The target is a glutaredoxin, or possibly one domain of it: MSQVVVYSSDWCPYCMRAKALLEKKGVAFEEIKVDGKPQVRAEMAQKAGRTSVPQIWIGAKHIGGCDDLFALERAGKLDALLLV

The starting binder is a 126-residue nanobody: QVQLVESGGGLVQPGGSLRLSCVASGFTLSPDDGYVDGWFRQAPGKEREGLSRISDDPGGTTSYSDSVKGRFTISRDNAKNTVYLQMNSLKPEDTAVYYCARIGLLGIDLGSGYYWGQGTQVTVSS

The predicted pose of the binder on its target:
Amino acid sequence: MSQVVVYSSDWCPYCMRAKALLEKKGVAFEEIKVDGKPQVRAEMAQKAGRTSVPQIWIGAKHIGGCDDLFALERAGKLDALLLV
Amino acid sequence: QVQLVESGGGLVQPGGSLRLSCVASGFTLSPDDGYVDGWFRQAPGKEREGLSRISDDPGGTTSYSDSVKGRFTISRDNAKNTVYLQMNSLKPEDTAVYYCARIGLLGIDLGSGYYWGQGTQVTVSS
């Protein structure tokens, strides 16, 4: 199983949706909250090339945000990524 | 046709209490859907701030921002499709427009953010 990391914010609707999909698939993930932590948000932005939450990695692969995660699920490609 | 309608705002003195109500209607939910209801506020010249949220599970898991924890209580009456915010020990800095919101998690809506109510004004002043 690949490691999954999610940068998130408590009040972000897209963060809640992304986590709900991963939980439905039974995937354990590390959540890194950015609320009140500008250094953590800057780290995310540098790694992701984007400033918005959520940002999701599966192993070394940057997936993107919530829409990117759901697009992989709709295309039937997410399960394979989670197994590698 | 989906709608959230807030009520219960008004003018109150510091130290006072108000109870806000949010009636939800027009949502069609399947057994596999999930959602979260919440309360937000926006004071003039400031960004909208999350205050509290409650999950759709029967136990109703709640969370609060540090700014309101211990003073505000979120609750839900499923029979009335209504979410409440009990606000105690009100301070002038609580003056804002208060919004209820609902977010669909799975199977409700593609690409949606929060569904927002119209807002209700709360003014805390002597």

The site is mostly helical. On the target, loop residues D10 and W11 lead into P13, Y14, M16, R17, A20, L21 and K24, and another helical stretch supplies F70, E73 and R74. Numbering runs sequentially along each chain and follows no antibody scheme.

The nanobody starts with R53, in CDR2, hydrogen bonded to the backbone of target D10 and lying against W11 and M16. Its V36 also meets M16, and its F40 meets W11. In CDR3, I103 and Y114 rest on target P13, G104 and L105 hydrogen bond through their backbones to target R17, and L105 and L106 cover the surface around target A20.

Every structure and binding effect here is computed, not measured. Each candidate is built on the best design so far, called the reference, and compared with it.

The variant with L to V at position 110 shows reduced predicted binding. This CDR3 leucine has no lasting contact with the target, yet with valine the nanobody cannot be placed reliably. The contacts do not explain the loss.

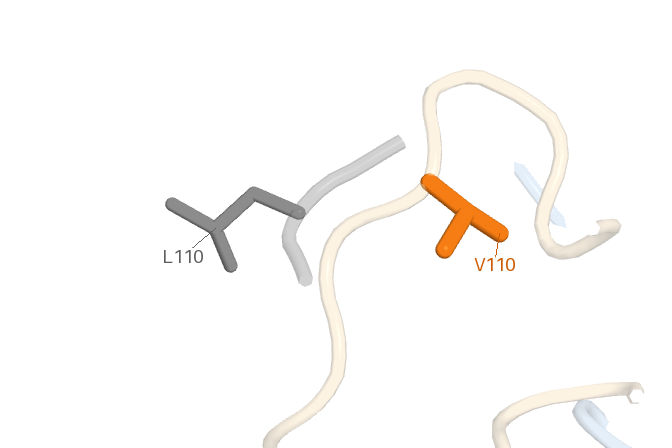
L to V at position 110, with the old binder overlaid on the new pose, the old side chain gray and the new one orange; target residues, blue elsewhere, are too distant to draw. Each close-up shows one of several predicted models, with close polar atoms joined by dashes; the text counts only contacts that most of the models share.

The predicted effect of L to Y at position 105 is detrimental. The leucine lies against target M16, R17 and A20, while the tyrosine candidate has no dependable pose. A large, rigid ring may fit this patch poorly.

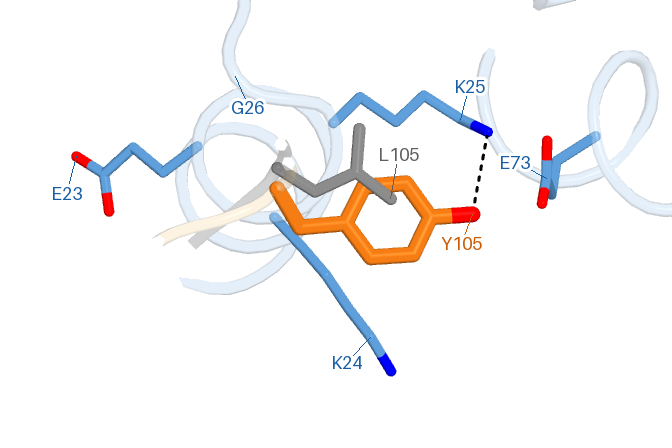
L to Y at position 105, overlaid on the new pose, with target E23, K24, K25, G26 and E73.

Pairing R to S at position 53 with G to D at position 104 gives a predicted regression from the reference. The original residues hydrogen bond to target D10 and R17, respectively. With both replaced the binding geometry is uncertain, and either mutation could be responsible.

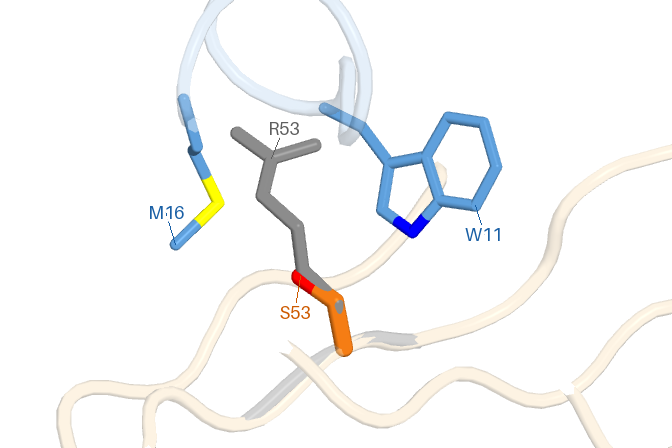
R to S at position 53, overlaid on the new pose, with target W11 and M16.

The candidate with L to S at position 105 is expected to bind less well, and its placement is unclear. Serine offers little to replace leucine's packing on target M16, R17 and A20. Since tyrosine also loses, the position seems to prefer a medium-sized, nonpolar side chain.

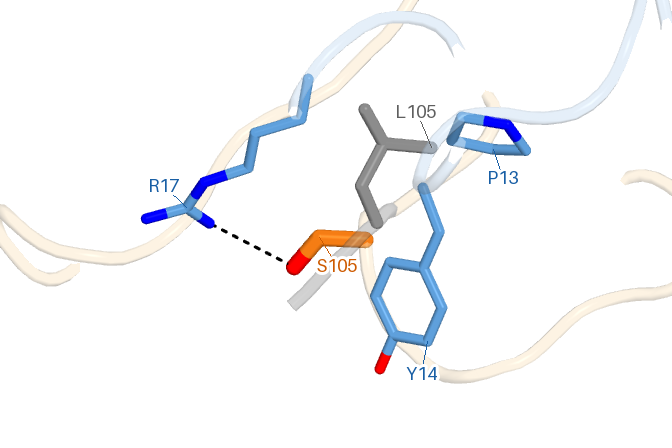
L to S at position 105, overlaid on the new pose, with target P13, Y14 and R17.

The modelled effect of G to S at position 111 is about neutral. This CDR3 glycine only grazes target R17. The serine makes no persistent contact, although binder I103 now reaches R17, and the mutation is not kept.

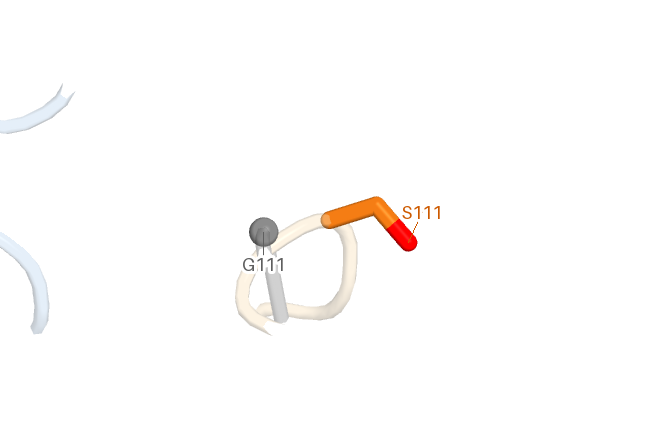
G to S at position 111, with no target residue near enough to draw.

Combining R to F at position 53 with S to W at position 112 is a predicted step back, with no trustworthy pose. Phenylalanine cannot donate arginine's hydrogen bond to target D10, and tryptophan adds bulk where the CDR3 serine just brushes target Y14 and R17. Their effects cannot be separated.

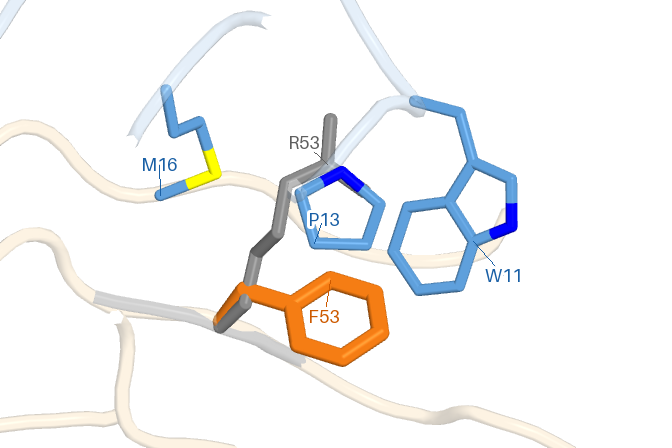
R to F at position 53, overlaid on the new pose, with target W11, P13 and M16.

The variant with R to N at position 53 shows weaker computed binding and an unresolved pose. Here the arginine is replaced on its own. Asparagine can donate hydrogen bonds, but it is probably too short to reach the target's D10 backbone while also covering W11 and M16.

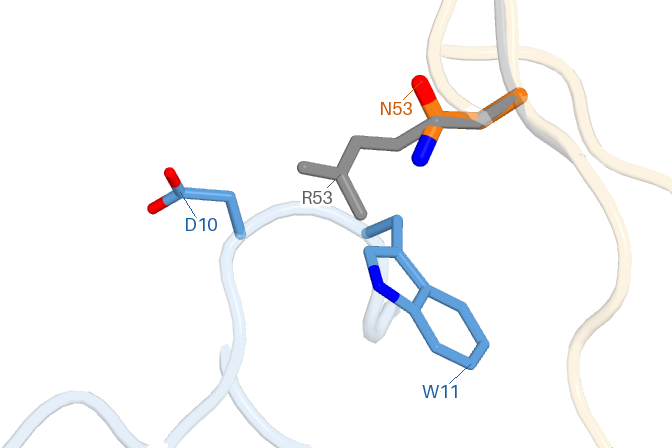
R to N at position 53, overlaid on the new pose, with target D10 and W11.

The joint effect of D to S at position 109 and S to L at position 112 is predicted to be roughly neutral. Neither residue at CDR3 position 109 holds onto the target. L112 skims target R17, where serine skims both Y14 and R17, and binder I103 loses its packing on P13. The reference stands.

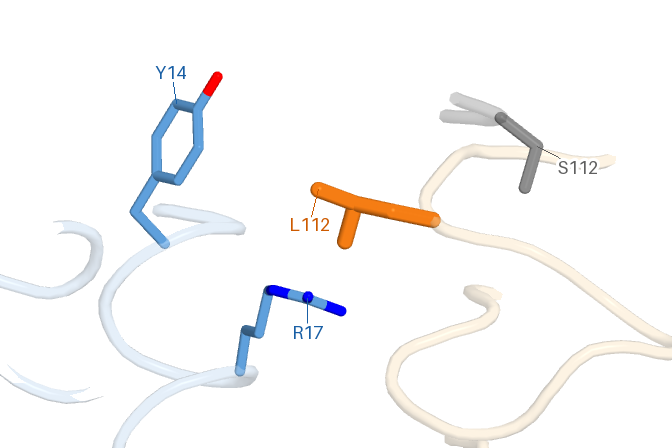
S to L at position 112, overlaid on the new pose, with target Y14 and R17.

L to I at position 110 is a computed regression from the reference. As with valine, replacing a residue that has no stable target contact leaves the pose in doubt. Both replacements branch close to the backbone, so they may disturb the shape of CDR3.

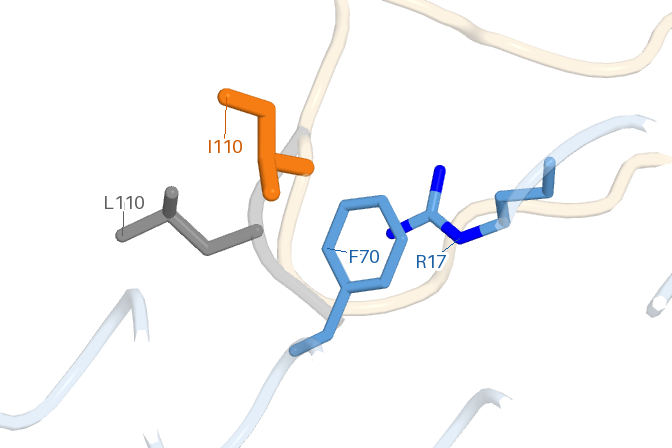
L to I at position 110, overlaid on the new pose, with target R17 and F70.

The candidate with R to G at position 53 and L to F at position 110 shows reduced predicted binding and no settled orientation. Glycine removes the side chain that engages target D10, W11 and M16, while phenylalanine replaces a leucine with no regular partner. Both positions have suffered from single mutations, so either may contribute.

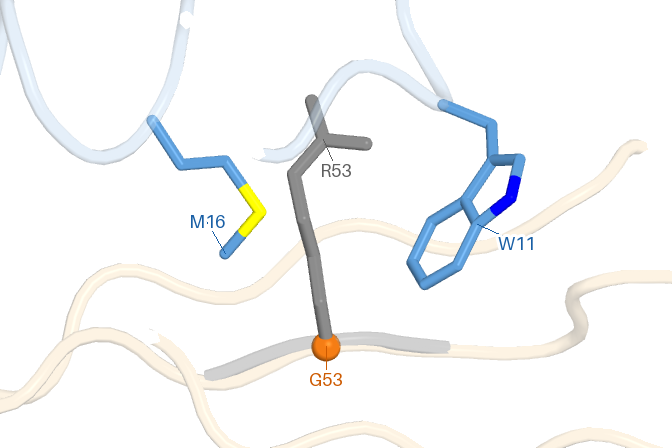
R to G at position 53, overlaid on the new pose, with target W11 and M16.

The computed effect of Y to N at position 114 is unfavorable. Tyrosine hydrogen bonds to the backbone of target W11 and leans on P13, whereas the asparagine candidate cannot be positioned with confidence. A small polar amide is probably a poor partner for the proline ring.

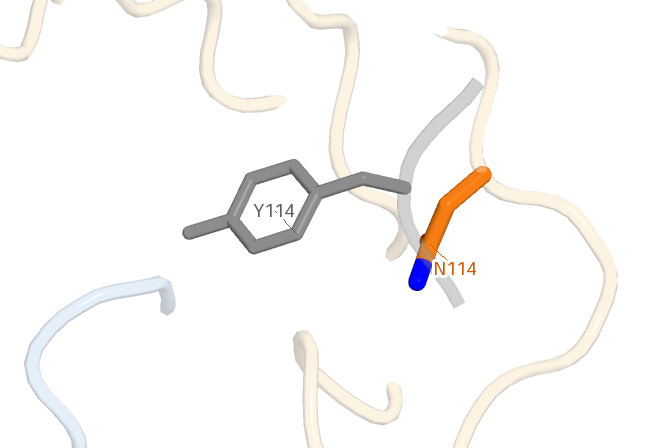
Y to N at position 114, overlaid on the new pose, with no target residue in drawing range.

G to F at position 113 brings essentially no predicted change from the reference. The CDR3 glycine hardly reaches target P13, while phenylalanine lies against P13, Y14 and R17. Extra contact does not automatically make a better design, and the glycine stays.

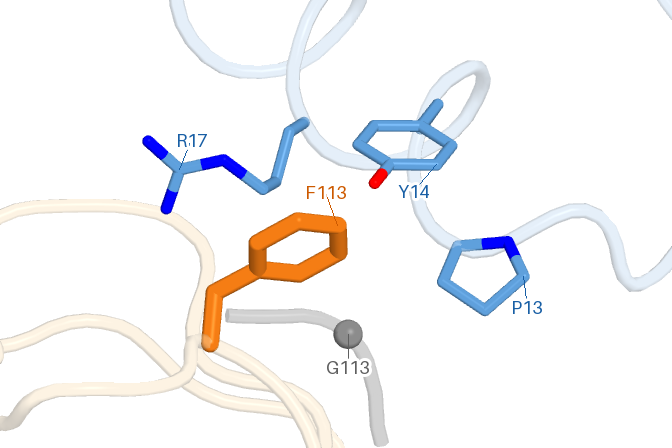
G to F at position 113, overlaid on the new pose, with target P13, Y14 and R17.

The variant with Y to V at position 114 shows greatly improved predicted binding and becomes the reference. Valine gives up the hydrogen bond to target W11, keeps P13 and adds packing on Y14, while binder L106 loses contact with L21. A compact, nonpolar side chain apparently fits the P13 and Y14 rings well enough to outweigh those losses.

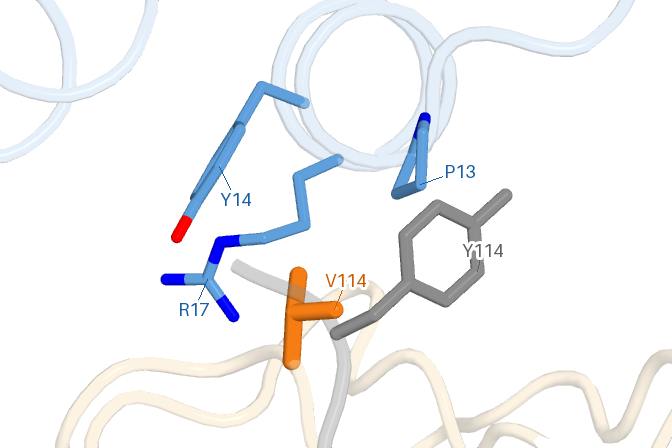
Y to V at position 114, overlaid on the new pose, with target P13, Y14 and R17.

The predicted effect of V to A at position 114 is strongly detrimental. Alanine loses target Y14 and only grazes P13, although binder L105 gains packing on R17. Being smaller than tyrosine is evidently not enough: valine's methyl groups seem to fill space that alanine leaves empty.

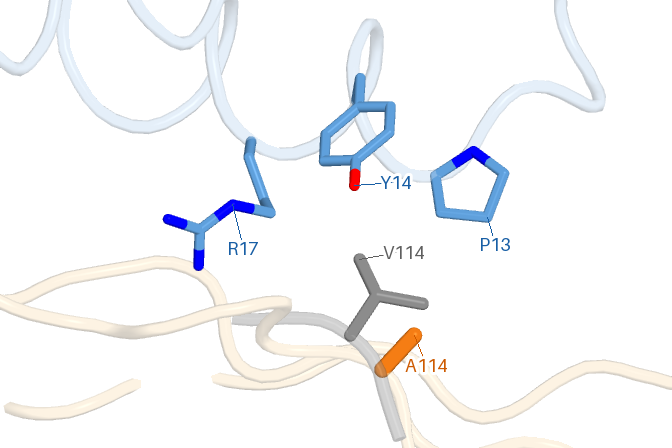
V to A at position 114, with target P13, Y14 and R17.

I to L at position 103 is a large modelled regression. In the current reference, isoleucine touches both target P13 and M16, but leucine keeps only M16. The side chains are isomers, which suggests that the placement of the branch matters for reaching the proline.

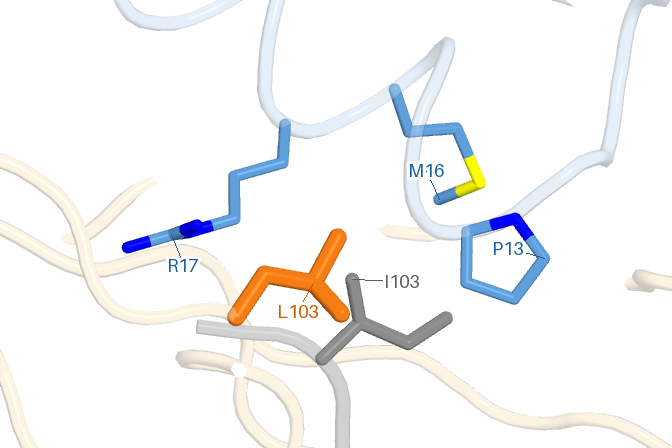
I to L at position 103, with target P13, M16 and R17.

The candidate with G to M at position 104 shows much stronger computed binding and is the new reference. The backbone hydrogen bond to target R17 persists, and binder L106 regains its packing on L21. Methionine adds no target contact of its own, so the size of the gain is only partly explained. Replacing a flexible glycine may help hold the loop in a useful shape.

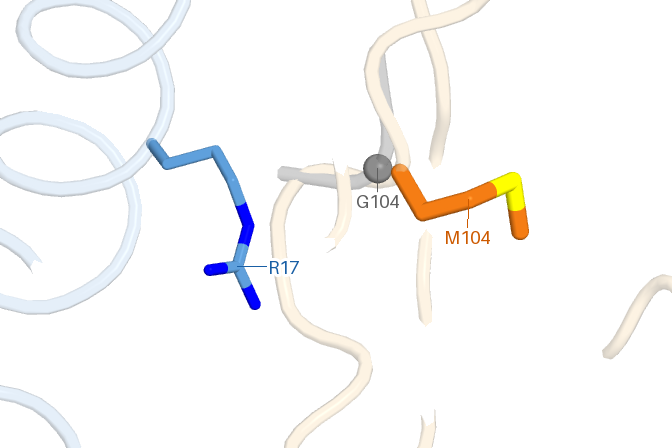
G to M at position 104, with target R17.

The combined effect of R to Y at position 53 and I to N at position 108 is predicted to be very harmful. Tyrosine still covers target W11 and M16 but lacks the hydrogen bond to D10. In CDR3, I108 rests on target F70 and makes a backbone hydrogen bond to R74, and asparagine keeps neither. Elsewhere, binder V36 gains packing on M16 and binder S112 loses it on Y14. Either mutation could account for the drop.

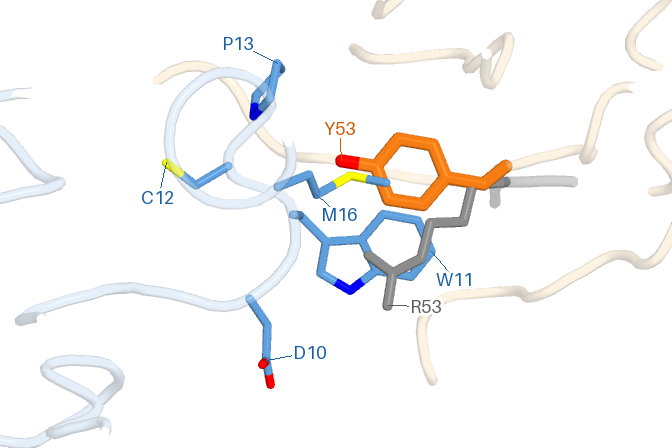
R to Y at position 53, with target D10, W11, C12, P13 and M16.

G to E at position 113 is a steep predicted regression from the reference. The glycine lightly touches target R17, so a salt bridge might seem possible, but no reliable pose emerges. Phenylalanine is tolerated here in an earlier reference, so charge may be more of a problem than size, though the surrounding loop has also changed.

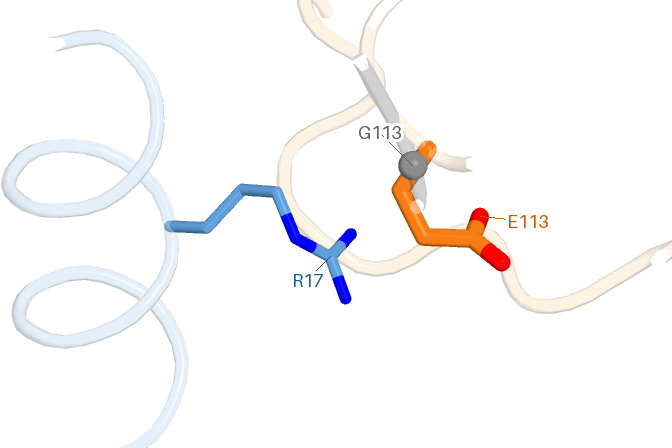
G to E at position 113, with target R17.

The variant with G to L at position 107 and S to D at position 112 shows improved predicted binding, and both mutations are kept. Each CDR3 position retains its backbone hydrogen bond to target R17. D112 also preserves serine's packing on target Y14 and adds a hydrogen bond to it, a natural pairing for a carboxylate and a tyrosine. That bond may help, as may a stiffer loop at L107, but neither mutation is tested alone.

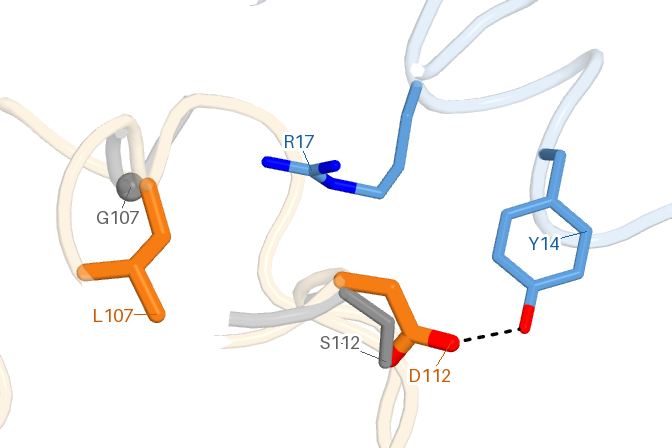
G to L at position 107 and S to D at position 112, with target Y14 and R17.

The best design overall carries M104, L107, D112 and V114. It has a confidently modelled interface and is predicted to be far better than the start: QVQLVESGGGLVQPGGSLRLSCVASGFTLSPDDGYVDGWFRQAPGKEREGLSRISDDPGGTTSYSDSVKGRFTISRDNAKNTVYLQMNSLKPEDTAVYYCARIMLLLIDLGDGVYWGQGTQVTVSS

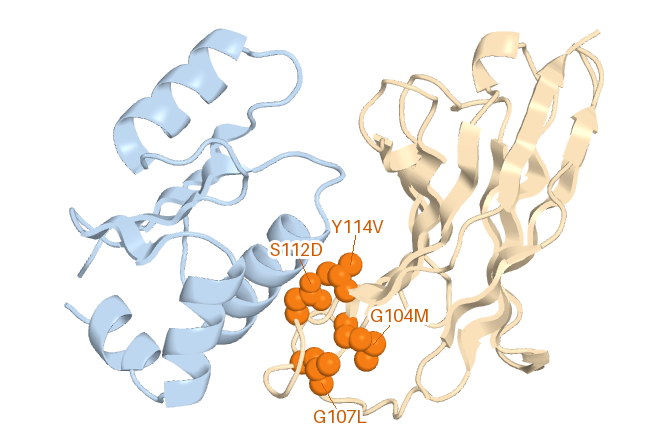
The whole final complex, with the target pale blue, the binder pale orange and the side chains that differ from the start as orange spheres.

Against this target, the predictions favor closely fitted nonpolar side chains around a set of hydrogen bonds. The binder's long R53 links the target's D10 backbone with W11 and M16, while framework residues F40, S65 and W116 help cover W11 and P13. Branched I103 and V114 suit target P13, with the valine also meeting Y14. Aliphatic L105, L106 and I108 cover the target from M16 to K24 and across to F70. Target R17 is held by the backbones of M104, L107 and D112, so loop shape probably matters there, and the aspartate also bonds to Y14.

The predictions argue against replacing binder R53, putting tyrosine or serine at 105, using alanine, asparagine or tyrosine in place of V114, and placing glutamate at 113. They also call for care with conservative swaps: leucine at 103 and valine or isoleucine at 110 all fare worse, even though L110 has no lasting contact with the target.